The target was the HTH araC/xylS-type domain-containing protein from Anaeromicropila herbilytica.

Target sequence: MIEGIAVNYYERIQKSIDFMEDNLENDIKVEAIAKEAFISASSFYRIFFSITGYQAKEYLINRRISRASKDLKEEQSKVME

Starting nanobody, numbered sequentially along its chain like the target: QVQLQESGGGLVQAGGSLRLSCAASGSDIDRYDMGWYRQAPGKEREFVAGINVIGRTKYADSVKGRFTISRDNDTVYLQMNSLKPEDTAVYYCAAGRTIYALLRGAYPYWGQGTQVTVSS

Backbone model:
């Protein structure tokens, strides 16, 4: 019996999401993202999609755009004060 | 830490429309999933709609096609069309982190609620 090895994929995928969120401004590779989740790079995108219903690349691109848009609005507000 | 304030509730005739808003404040709020729940008198609180941080949405079967959830940074909206008396409830805004909130229904943050009353 291989106890505990497969049990916490929800927690592992949440760790990979947290890593992406902490690194939206940085150039990060799938290997680093997968390492945070304790999942092999070759399996990571499939497992991420299986749990979340969306691709990790889609997540990262959308979050980068959203964060950049928020940052621009906040900077425009500061300048106009 | 995270504060949620609902607005936009009220009294409306059946077939009418309302738009609920939820203003969220707190550190890093843009990385939280957000959603709407409702509770009618004497009933359990039930999921209505949710939206994750990349804009993907989920709806309860009872509201599909009538309600639309949307998000603008730290504000989430619920457009409610074709309202029915059965939609009468207190509507609550909720927020939580991605895997735990919309995907698993585990939200740690809640607003105080806004009353929606649909008359026949």
């Amino acid at each position: 019996m291989i106890e505990g090895i497969a049990v916490n994929y929800y927690e592992r995928i949440q760790k990979s999401i947290d890593f992406m969120e902490d690194n939206l401004e940085n150039d990060i590779k799938v290997e680093a993202i997968a390492k945070e989740a304790f999942i092999s790079a070759s399996s990571f995108y499939r497992i991420f999609f299986s749990i979340t219903g969306y691709q990790a690349k889609e997540y990262l691109i959308n979050r980068r755009i959203s964060r950049a848009s928020k940052d621009l609005k906040e900077e425009q507000s500061k300048v106009m004060e | 830490q995270v504060q949620l304030q609902e607005s936009g509730g009220g009294l409306v005739q059946a077939g009418g429309s309302l738009r609920l808003s939820c203003a969220a404040s707190g550190s890093d709020i843009d990385r939280y999933d957000m959603g709407w729940y409702r509770q009618a008198p004497g009933k359990e609180r039930e999921f209505v709609a949710g939206i994750n941080v990349i804009g993907r949405t989920k709806y309860a079967d009872s509201v599909k096609g009538r309600f639309t959830i949307s998000r603008d940074n730290d504000t989430v909206y619920l457009q409610m069309n074709s309202l029915k008396p059965e939609d009468t409830a207190v509507y609550y805004c909720a927020a939580g982190r991605t895997i735990y909130a919309l995907l698993r229904g585990a939200y740690p943050y809640w607003g105080q609620g806004t009353q929606v009353t649909v008359s026949s």

Every structure here was modelled, and every effect on binding reflects a computed interface score rather than an experiment.

## Round 1: R97A

Arg97, in the nanobody's CDR3, formed a salt bridge with the target's Asp18. With R97A, the design scored below the starting one. Alanine only grazed the target's Gln14, the pose shifted, and the binder's Arg31 lost its bridge to the target's Asp22. The long, charged side chain probably helped hold the nanobody against this acidic helix.

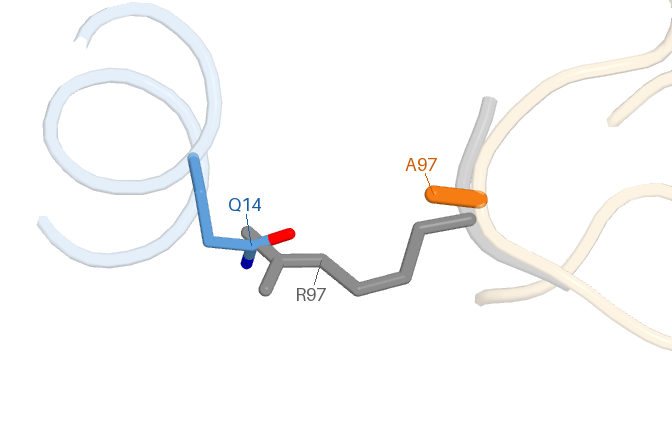
R97A near Gln14, with the old binder laid onto the new pose, the old side chain gray, the new one orange and target residues blue. In every panel, a dashed line is a polar contact in that particular model; the text counts only contacts that most of the models share.

## Round 2: N52S/R56Y/T98S

In CDR2, Asn52 brushed the target's Tyr54, while Arg56 packed on that ring, hydrogen-bonded to the Gly53 backbone and paired with Glu58. CDR3's Thr98 rested on the target's Ile17. The triple mutant ranked about level with the starting design, which was retained. Ser52 had no steady partner, but Tyr56 still engaged the target's Tyr54 and Glu58, and Ser98 still met Ile17, perhaps preserving enough of the interface.

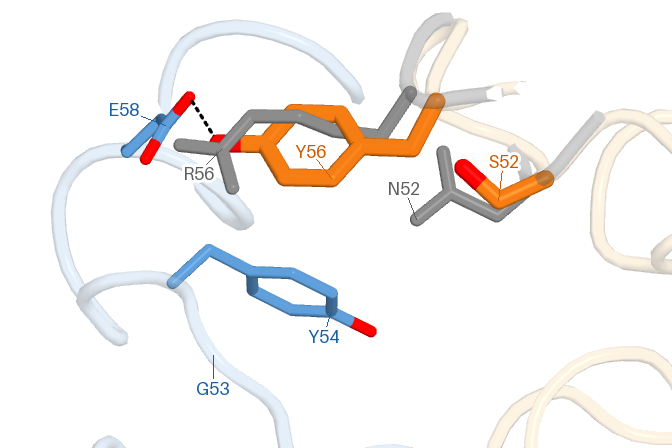
R56Y and N52S beside the target's Gly53, Tyr54 and Glu58.

## Round 3: R31Y/V53A/I54V

CDR1's Arg31 bridged to the target's Asp18 and Asp22 and lay against Glu21. In CDR2, Val53 and Ile54 both packed on the target's Tyr59 and Arg63, with Ile54 also reaching Tyr54, Glu58 and Asn62. The combination was predicted to impair binding severely. It could not be placed reliably on the target, so losing a charge and trimming two hydrophobic side chains remained only a plausible joint cause.

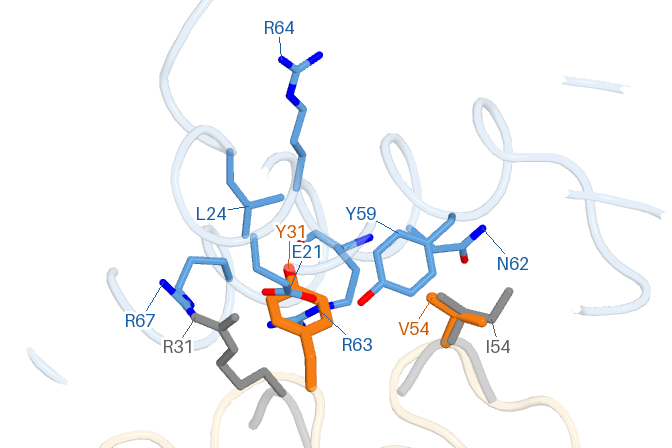
R31Y and I54V laid onto the earlier pose, near the target's Glu21, Tyr59, Asn62 and Arg63.

## Round 4: V53F/I99S/Y100H

Val53 sat against the target's Tyr59 and Arg63. CDR3's Ile99 covered the target's Tyr10, Ile13, Gln14 and Ile17 and made a backbone hydrogen bond to Gln14, on which the binder's Tyr100 also leaned. This variant ranked far lower, and its binding geometry was uncertain. Serine may have left a hydrophobic patch uncovered, or phenylalanine may have crowded CDR2, but the mutations could not be separated.

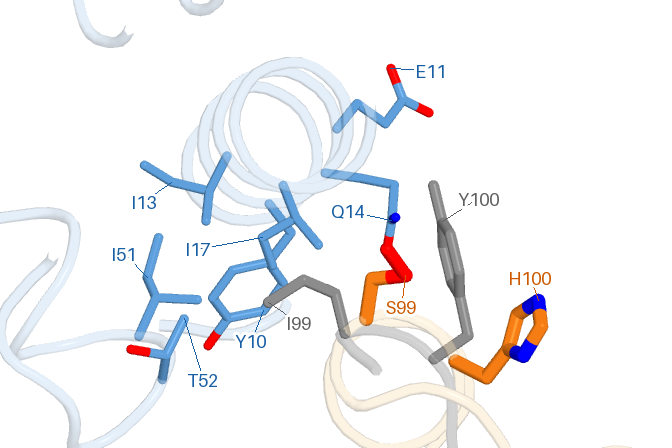
I99S and Y100H near the target's Tyr10, Ile13, Gln14 and Ile17.

## Round 5: D30F

CDR1's Asp30 formed salt bridges with the target's Arg63, Arg67 and Lys70. D30F was inferior by the score. The ring packed on the target's Ser66 and Lys70, but the bridges vanished, as did one from framework Asp72 to the target's Lys73. Packing apparently could not replace charge pairing on this basic helix.

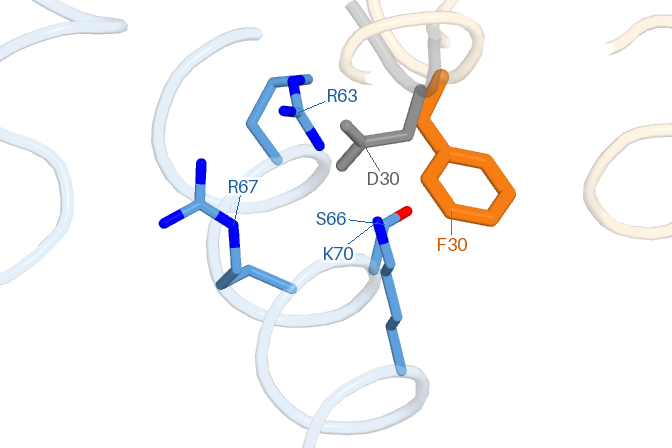
D30F among the target's Arg63, Ser66, Arg67 and Lys70.

## Round 6: R31I

This round changed only Arg31, the partner of the target's Asp18, Glu21 and Asp22. The mutation was predicted to impair binding, and the starting design remained the best so far. Isoleucine made only glancing contact with the target's Glu21, Arg63 and Arg67. A new bridge from the binder's Asp28 to the target's Lys70 seemingly did not make up for leaving the acidic patch unanswered.

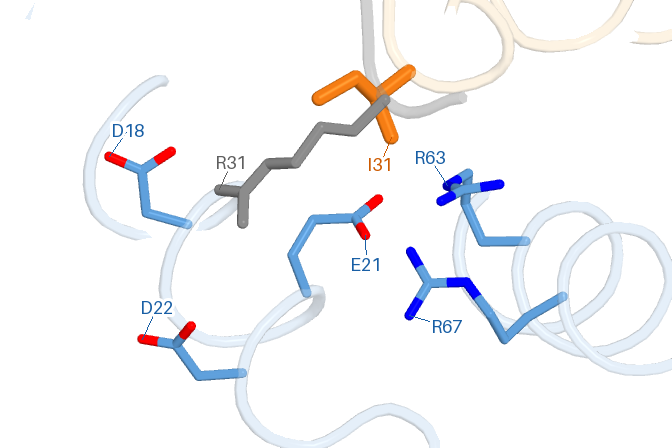
R31I near the target's Asp18, Glu21, Asp22, Arg63 and Arg67.

## Round 7: N52D/T98P/Y107F

Asn52 scarcely reached the target's Tyr54, Thr98 packed on its Ile17, and CDR3's Tyr107 had no steady contact. Together the mutations scored above the start, giving a new best design so far. Asp52 hydrogen-bonded to the target's Tyr54, Pro98 kept the Ile17 contact, and Phe107 stayed uninvolved. The binder's Arg56 gained a hydrogen bond to the target's Thr52 backbone, and Arg97 switched from the target's Asp18 to Glu11. The added bonds or a proline-stiffened loop could have contributed.

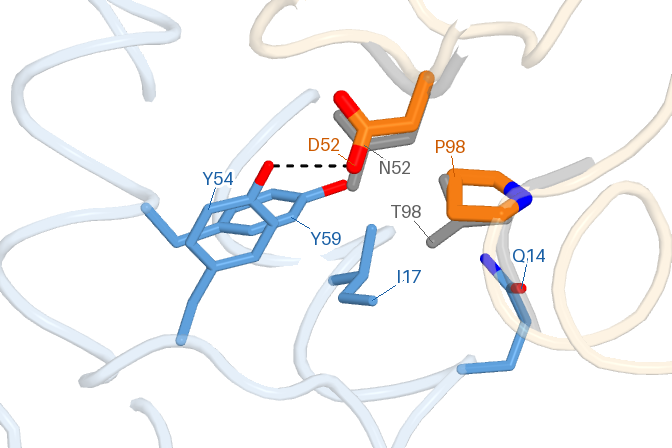
T98P and N52D with the target's Gln14, Ile17, Tyr54 and Tyr59.

## Round 8: V53H

Val53 nestled against the target's Tyr59 and Arg63. Histidine there ranked far lower than the best design so far. It kept both contacts and even hydrogen-bonded to Tyr59, but CDR3 lost interactions with the target's Glu11 and Gln14. The larger, polar ring may have unsettled the overall fit, though the local contacts did not explain the drop.

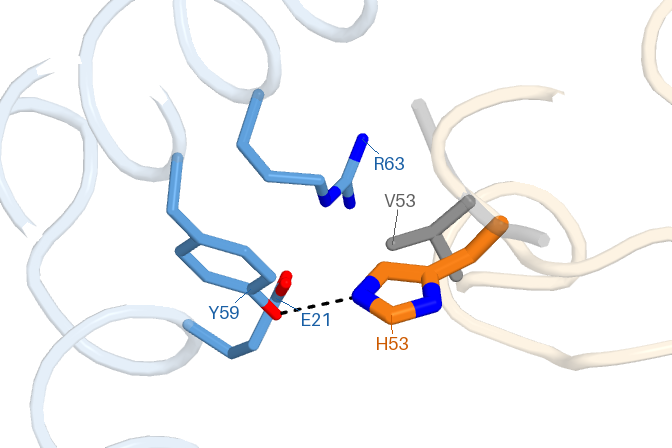
V53H beside the target's Glu21, Tyr59 and Arg63.

## Round 9: D28E/D30G/R56E

In CDR1, Asp28 paired with the target's Arg67, and Asp30 with Arg63 and Arg67. The binder's Arg56 bonded to the target's Thr52 backbone and Tyr54. The variant scored far below the best design so far. Glu28 reached both target arginines, but Gly30 offered almost nothing, Glu56 lost steady contact, and the binder's Asp52 released the target's Tyr54. Losses in two loops probably outweighed the extra bridge.

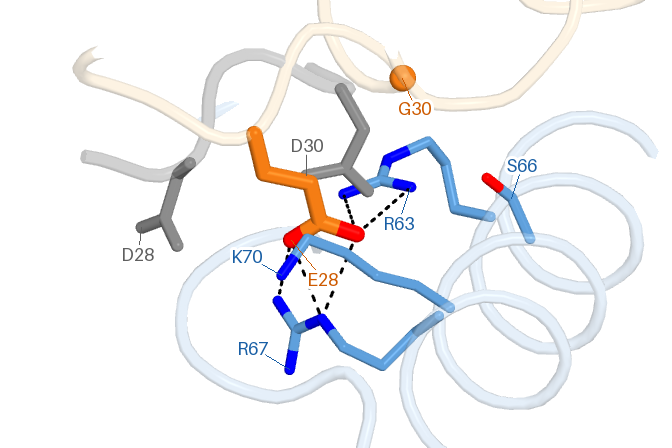
D28E and D30G facing the target's Arg63, Ser66, Arg67 and Lys70.

## Round 10: R97N

Arg97 now bridged to the target's Glu11 and packed on Gln14. R97N was predicted to impair binding greatly. Asparagine hydrogen-bonded to Gln14, but the binder's Ile99 lost its backbone bond to that residue, and Arg31 lost the target's Asp22. As with alanine, a short neutral side chain seemed a poor substitute for arginine's reach and charge.

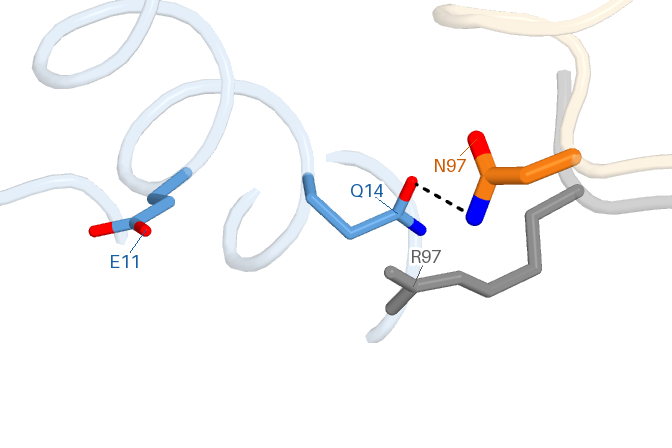
R97N near the target's Glu11 and Gln14.

## Round 11: I54T

The binder's Ile54 packed on the target's Tyr54, Tyr59 and Asn62. The threonine variant was inferior by the score. It retained Tyr54 and Asn62 but no longer met Tyr59, suggesting that a smaller, more polar residue underfilled this aromatic site.

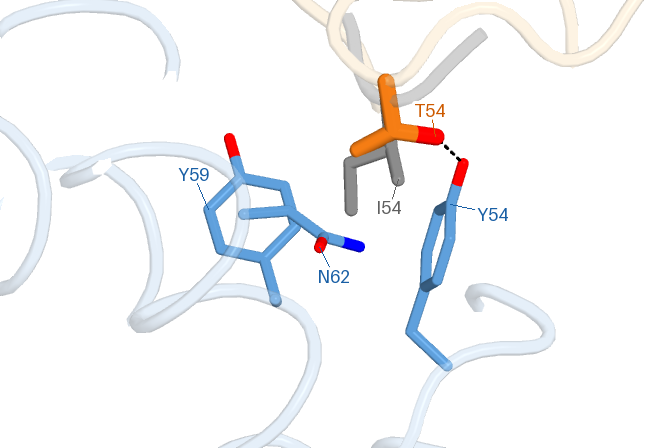
I54T against the target's Tyr54, Tyr59 and Asn62.

## Round 12: D28T/D52N/A101S

Asp28 paired with the target's Arg67, Asp52 hydrogen-bonded to its Tyr54, and CDR3's Ala101 made no lasting contact. This combination ranked lower than the best design so far. Neither Thr28 nor Ser101 engaged the target, and Asn52 only skimmed Tyr54. Removing either carboxylate could have accounted for the decline.

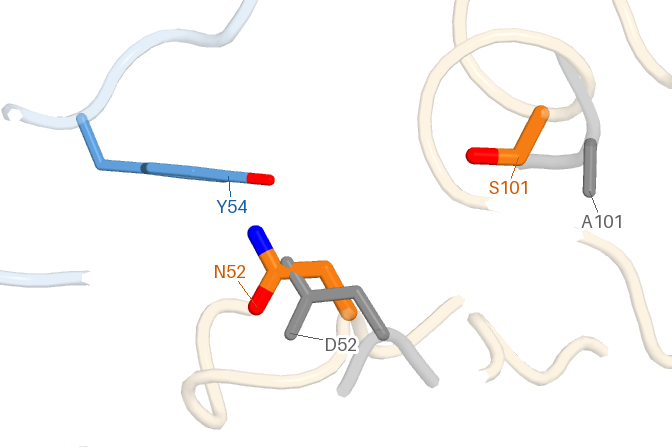
D52N and A101S, with the target's Tyr54.

## Round 13: P98W

Pro98 lay on the target's Ile17. With tryptophan in its place, the design scored far below the best so far. The indole found no steady partner, and the neighbouring Ile99 lost the target's Ile13. Serine, threonine and proline had all reached Ile17, so tryptophan was probably too bulky for this part of the loop.

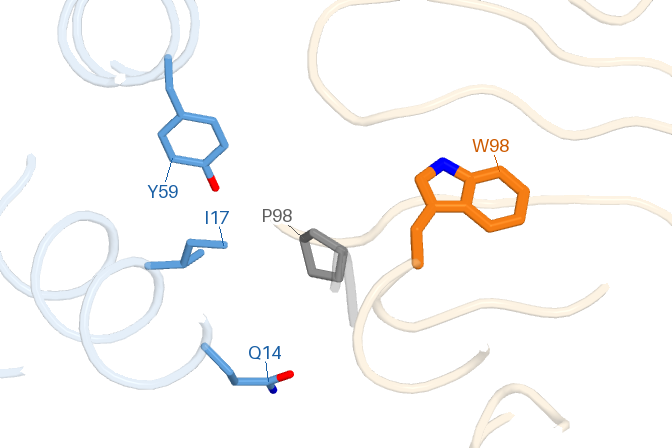
P98W near the target's Gln14, Ile17 and Tyr59.

## Round 14: D28W

Asp28, the partner of the target's Arg67, was now changed alone. D28W was predicted to impair binding. Tryptophan can stack against arginine, but here it hardly touched it, so a salt bridge was apparently surrendered for little return.

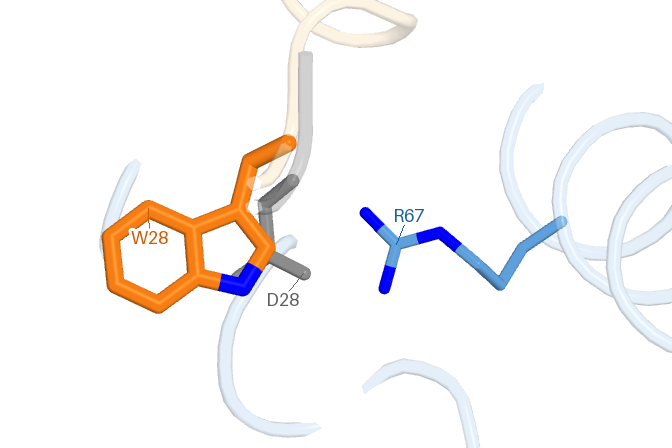
D28W beside the target's Arg67.

## Round 15: D52V

Asp52 hydrogen-bonded to the target's Tyr54. Valine ranked lower, leaving the round 7 variant as the best design so far. It made no steady contact, and the binder's Arg56 traded its bond to the target's Thr52 backbone for a bridge to Glu58. Since Arg56 had also lost that bond in round 12, the aspartate may have helped position it.

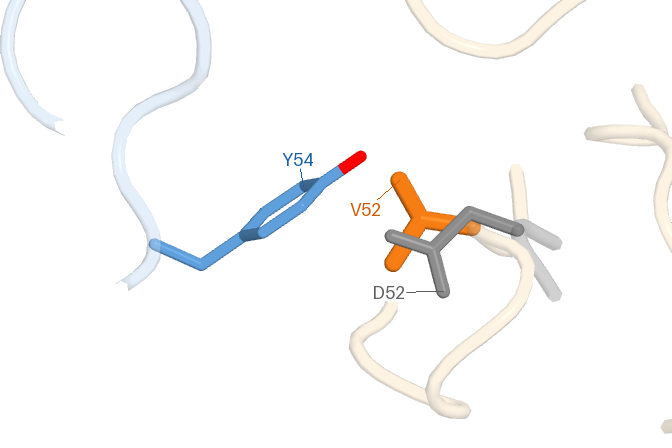
D52V next to the target's Tyr54.

## Round 16: I54L

The binder's Ile54, set against the target's Tyr54, Tyr59 and Asn62, was exchanged for its isomer. I54L was superior by the score and was carried forward. Leucine kept those contacts and added the target's Arg63. Meanwhile, the binder's Leu103 met the target's Ile51, and Arg97 returned from the target's Glu11 to Asp18. Branching farther from the backbone probably let leucine fill the site better.

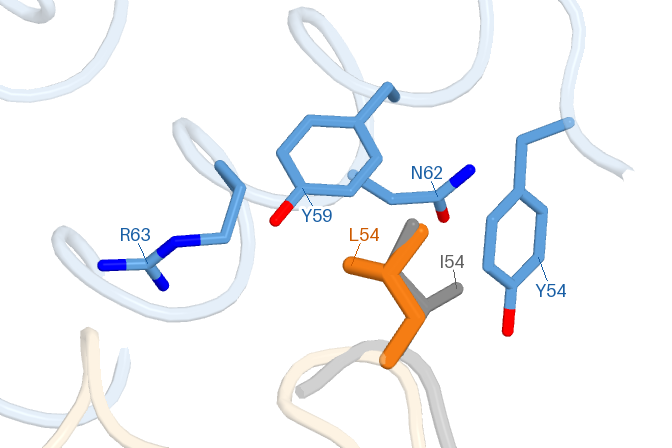
I54L among the target's Tyr54, Tyr59, Asn62 and Arg63.

## Round 17: D52N/P98V/F107Y

Asp52 bonded to and packed on the target's Tyr54, Pro98 touched its Ile17, and Phe107 had no steady partner. The variant ranked far lower than the best design so far. Val98 preserved the Ile17 contact and Tyr107 remained uninvolved, but Asn52 again only brushed Tyr54. The binder's Arg56 also lost the target's Thr52 backbone, and Leu54 lost Arg63. The result supported the round 7 mutations as a group without apportioning credit.

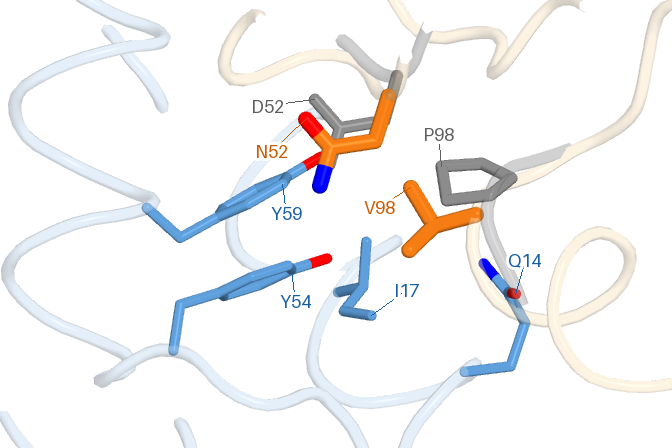
P98V and D52N with the target's Gln14, Ile17, Tyr54 and Tyr59.

## Round 18: D30G/R97T/I99E

Asp30 bridged to the target's Arg63 and Arg67, Arg97 to its Asp18, and Ile99 covered its Tyr10, Ile13, Gln14 and Ile17. These mutations were predicted to impair binding sharply. Gly30 was nearly out of contact, while Thr97 and Glu99 held only the target's Gln14. Lost salt bridges and a carboxylate placed by a hydrophobic patch were both likely costs.

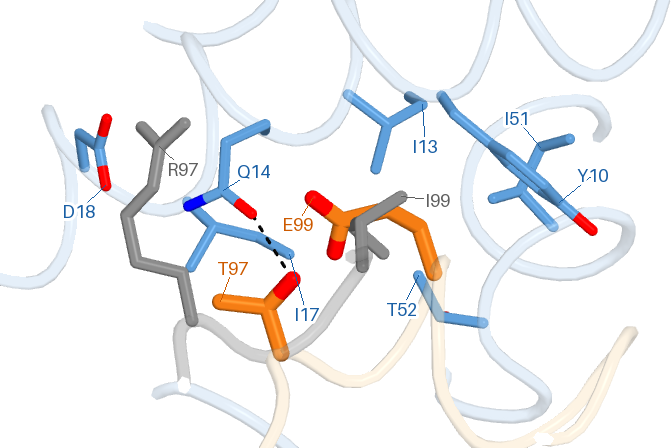
I99E and R97T near the target's Tyr10, Ile13, Gln14, Ile17 and Asp18.

## Round 19: Y100I

CDR3's Tyr100 packed on the target's Gln14. Y100I scored above the best design so far and was kept. Ile100 spread across the target's Tyr10, Gln14 and Ile17. Its neighbour Ile99 gave up the target's Tyr10, Ile13 and a backbone bond to Gln14, moving onto Thr52, Tyr54 and Tyr59. The two isoleucines seemed to share a wider hydrophobic surface than Ile99 had covered alone.

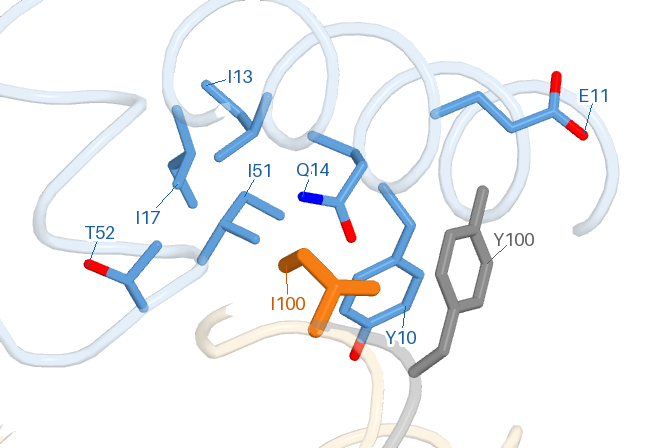
Y100I near the target's Tyr10, Ile13, Gln14, Ile17 and Thr52.

## The resulting design

The best design overall carried N52D/I54L/T98P/Y100I/Y107F. It ranked far higher than the start, and its interface was modelled with confidence.

Final sequence: QVQLQESGGGLVQAGGSLRLSCAASGSDIDRYDMGWYRQAPGKEREFVAGIDVLGRTKYADSVKGRFTISRDNDTVYLQMNSLKPEDTAVYYCAAGRPIIALLRGAFPYWGQGTQVTVSS

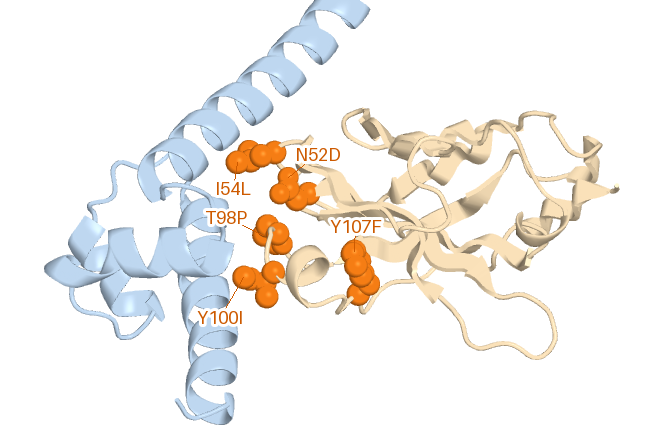
The final complex, with the target pale blue, the binder pale orange and side chains that differ from the start as orange spheres.

The predictions favored a hydrophobic centre flanked by matched charges. At the centre, they favored binder Val53 and Leu54 against the target's Tyr59 and Arg63, and isoleucines at 99 and 100 spanning its Tyr10, Ile17 and Tyr54. A compact residue, here proline, suited binder position 98. Binder Asp52 and Arg56 supplied hydrogen bonds to the target's Tyr54 and Thr52 backbone, although a variant carrying Ser52 and Tyr56 was tolerated in the starting design.

On the flanks, the predictions favored aspartates at binder positions 28 and 30 facing the target's basic helix around Arg63 and Arg67, and arginines at 31 and 97 facing its Asp18 and Asp22. They argued against neutralizing these charges, putting bulky rings at 53 or 98, or making 54 smaller and polar. Polar residues at 99 also fared poorly, though only in combination with other mutations.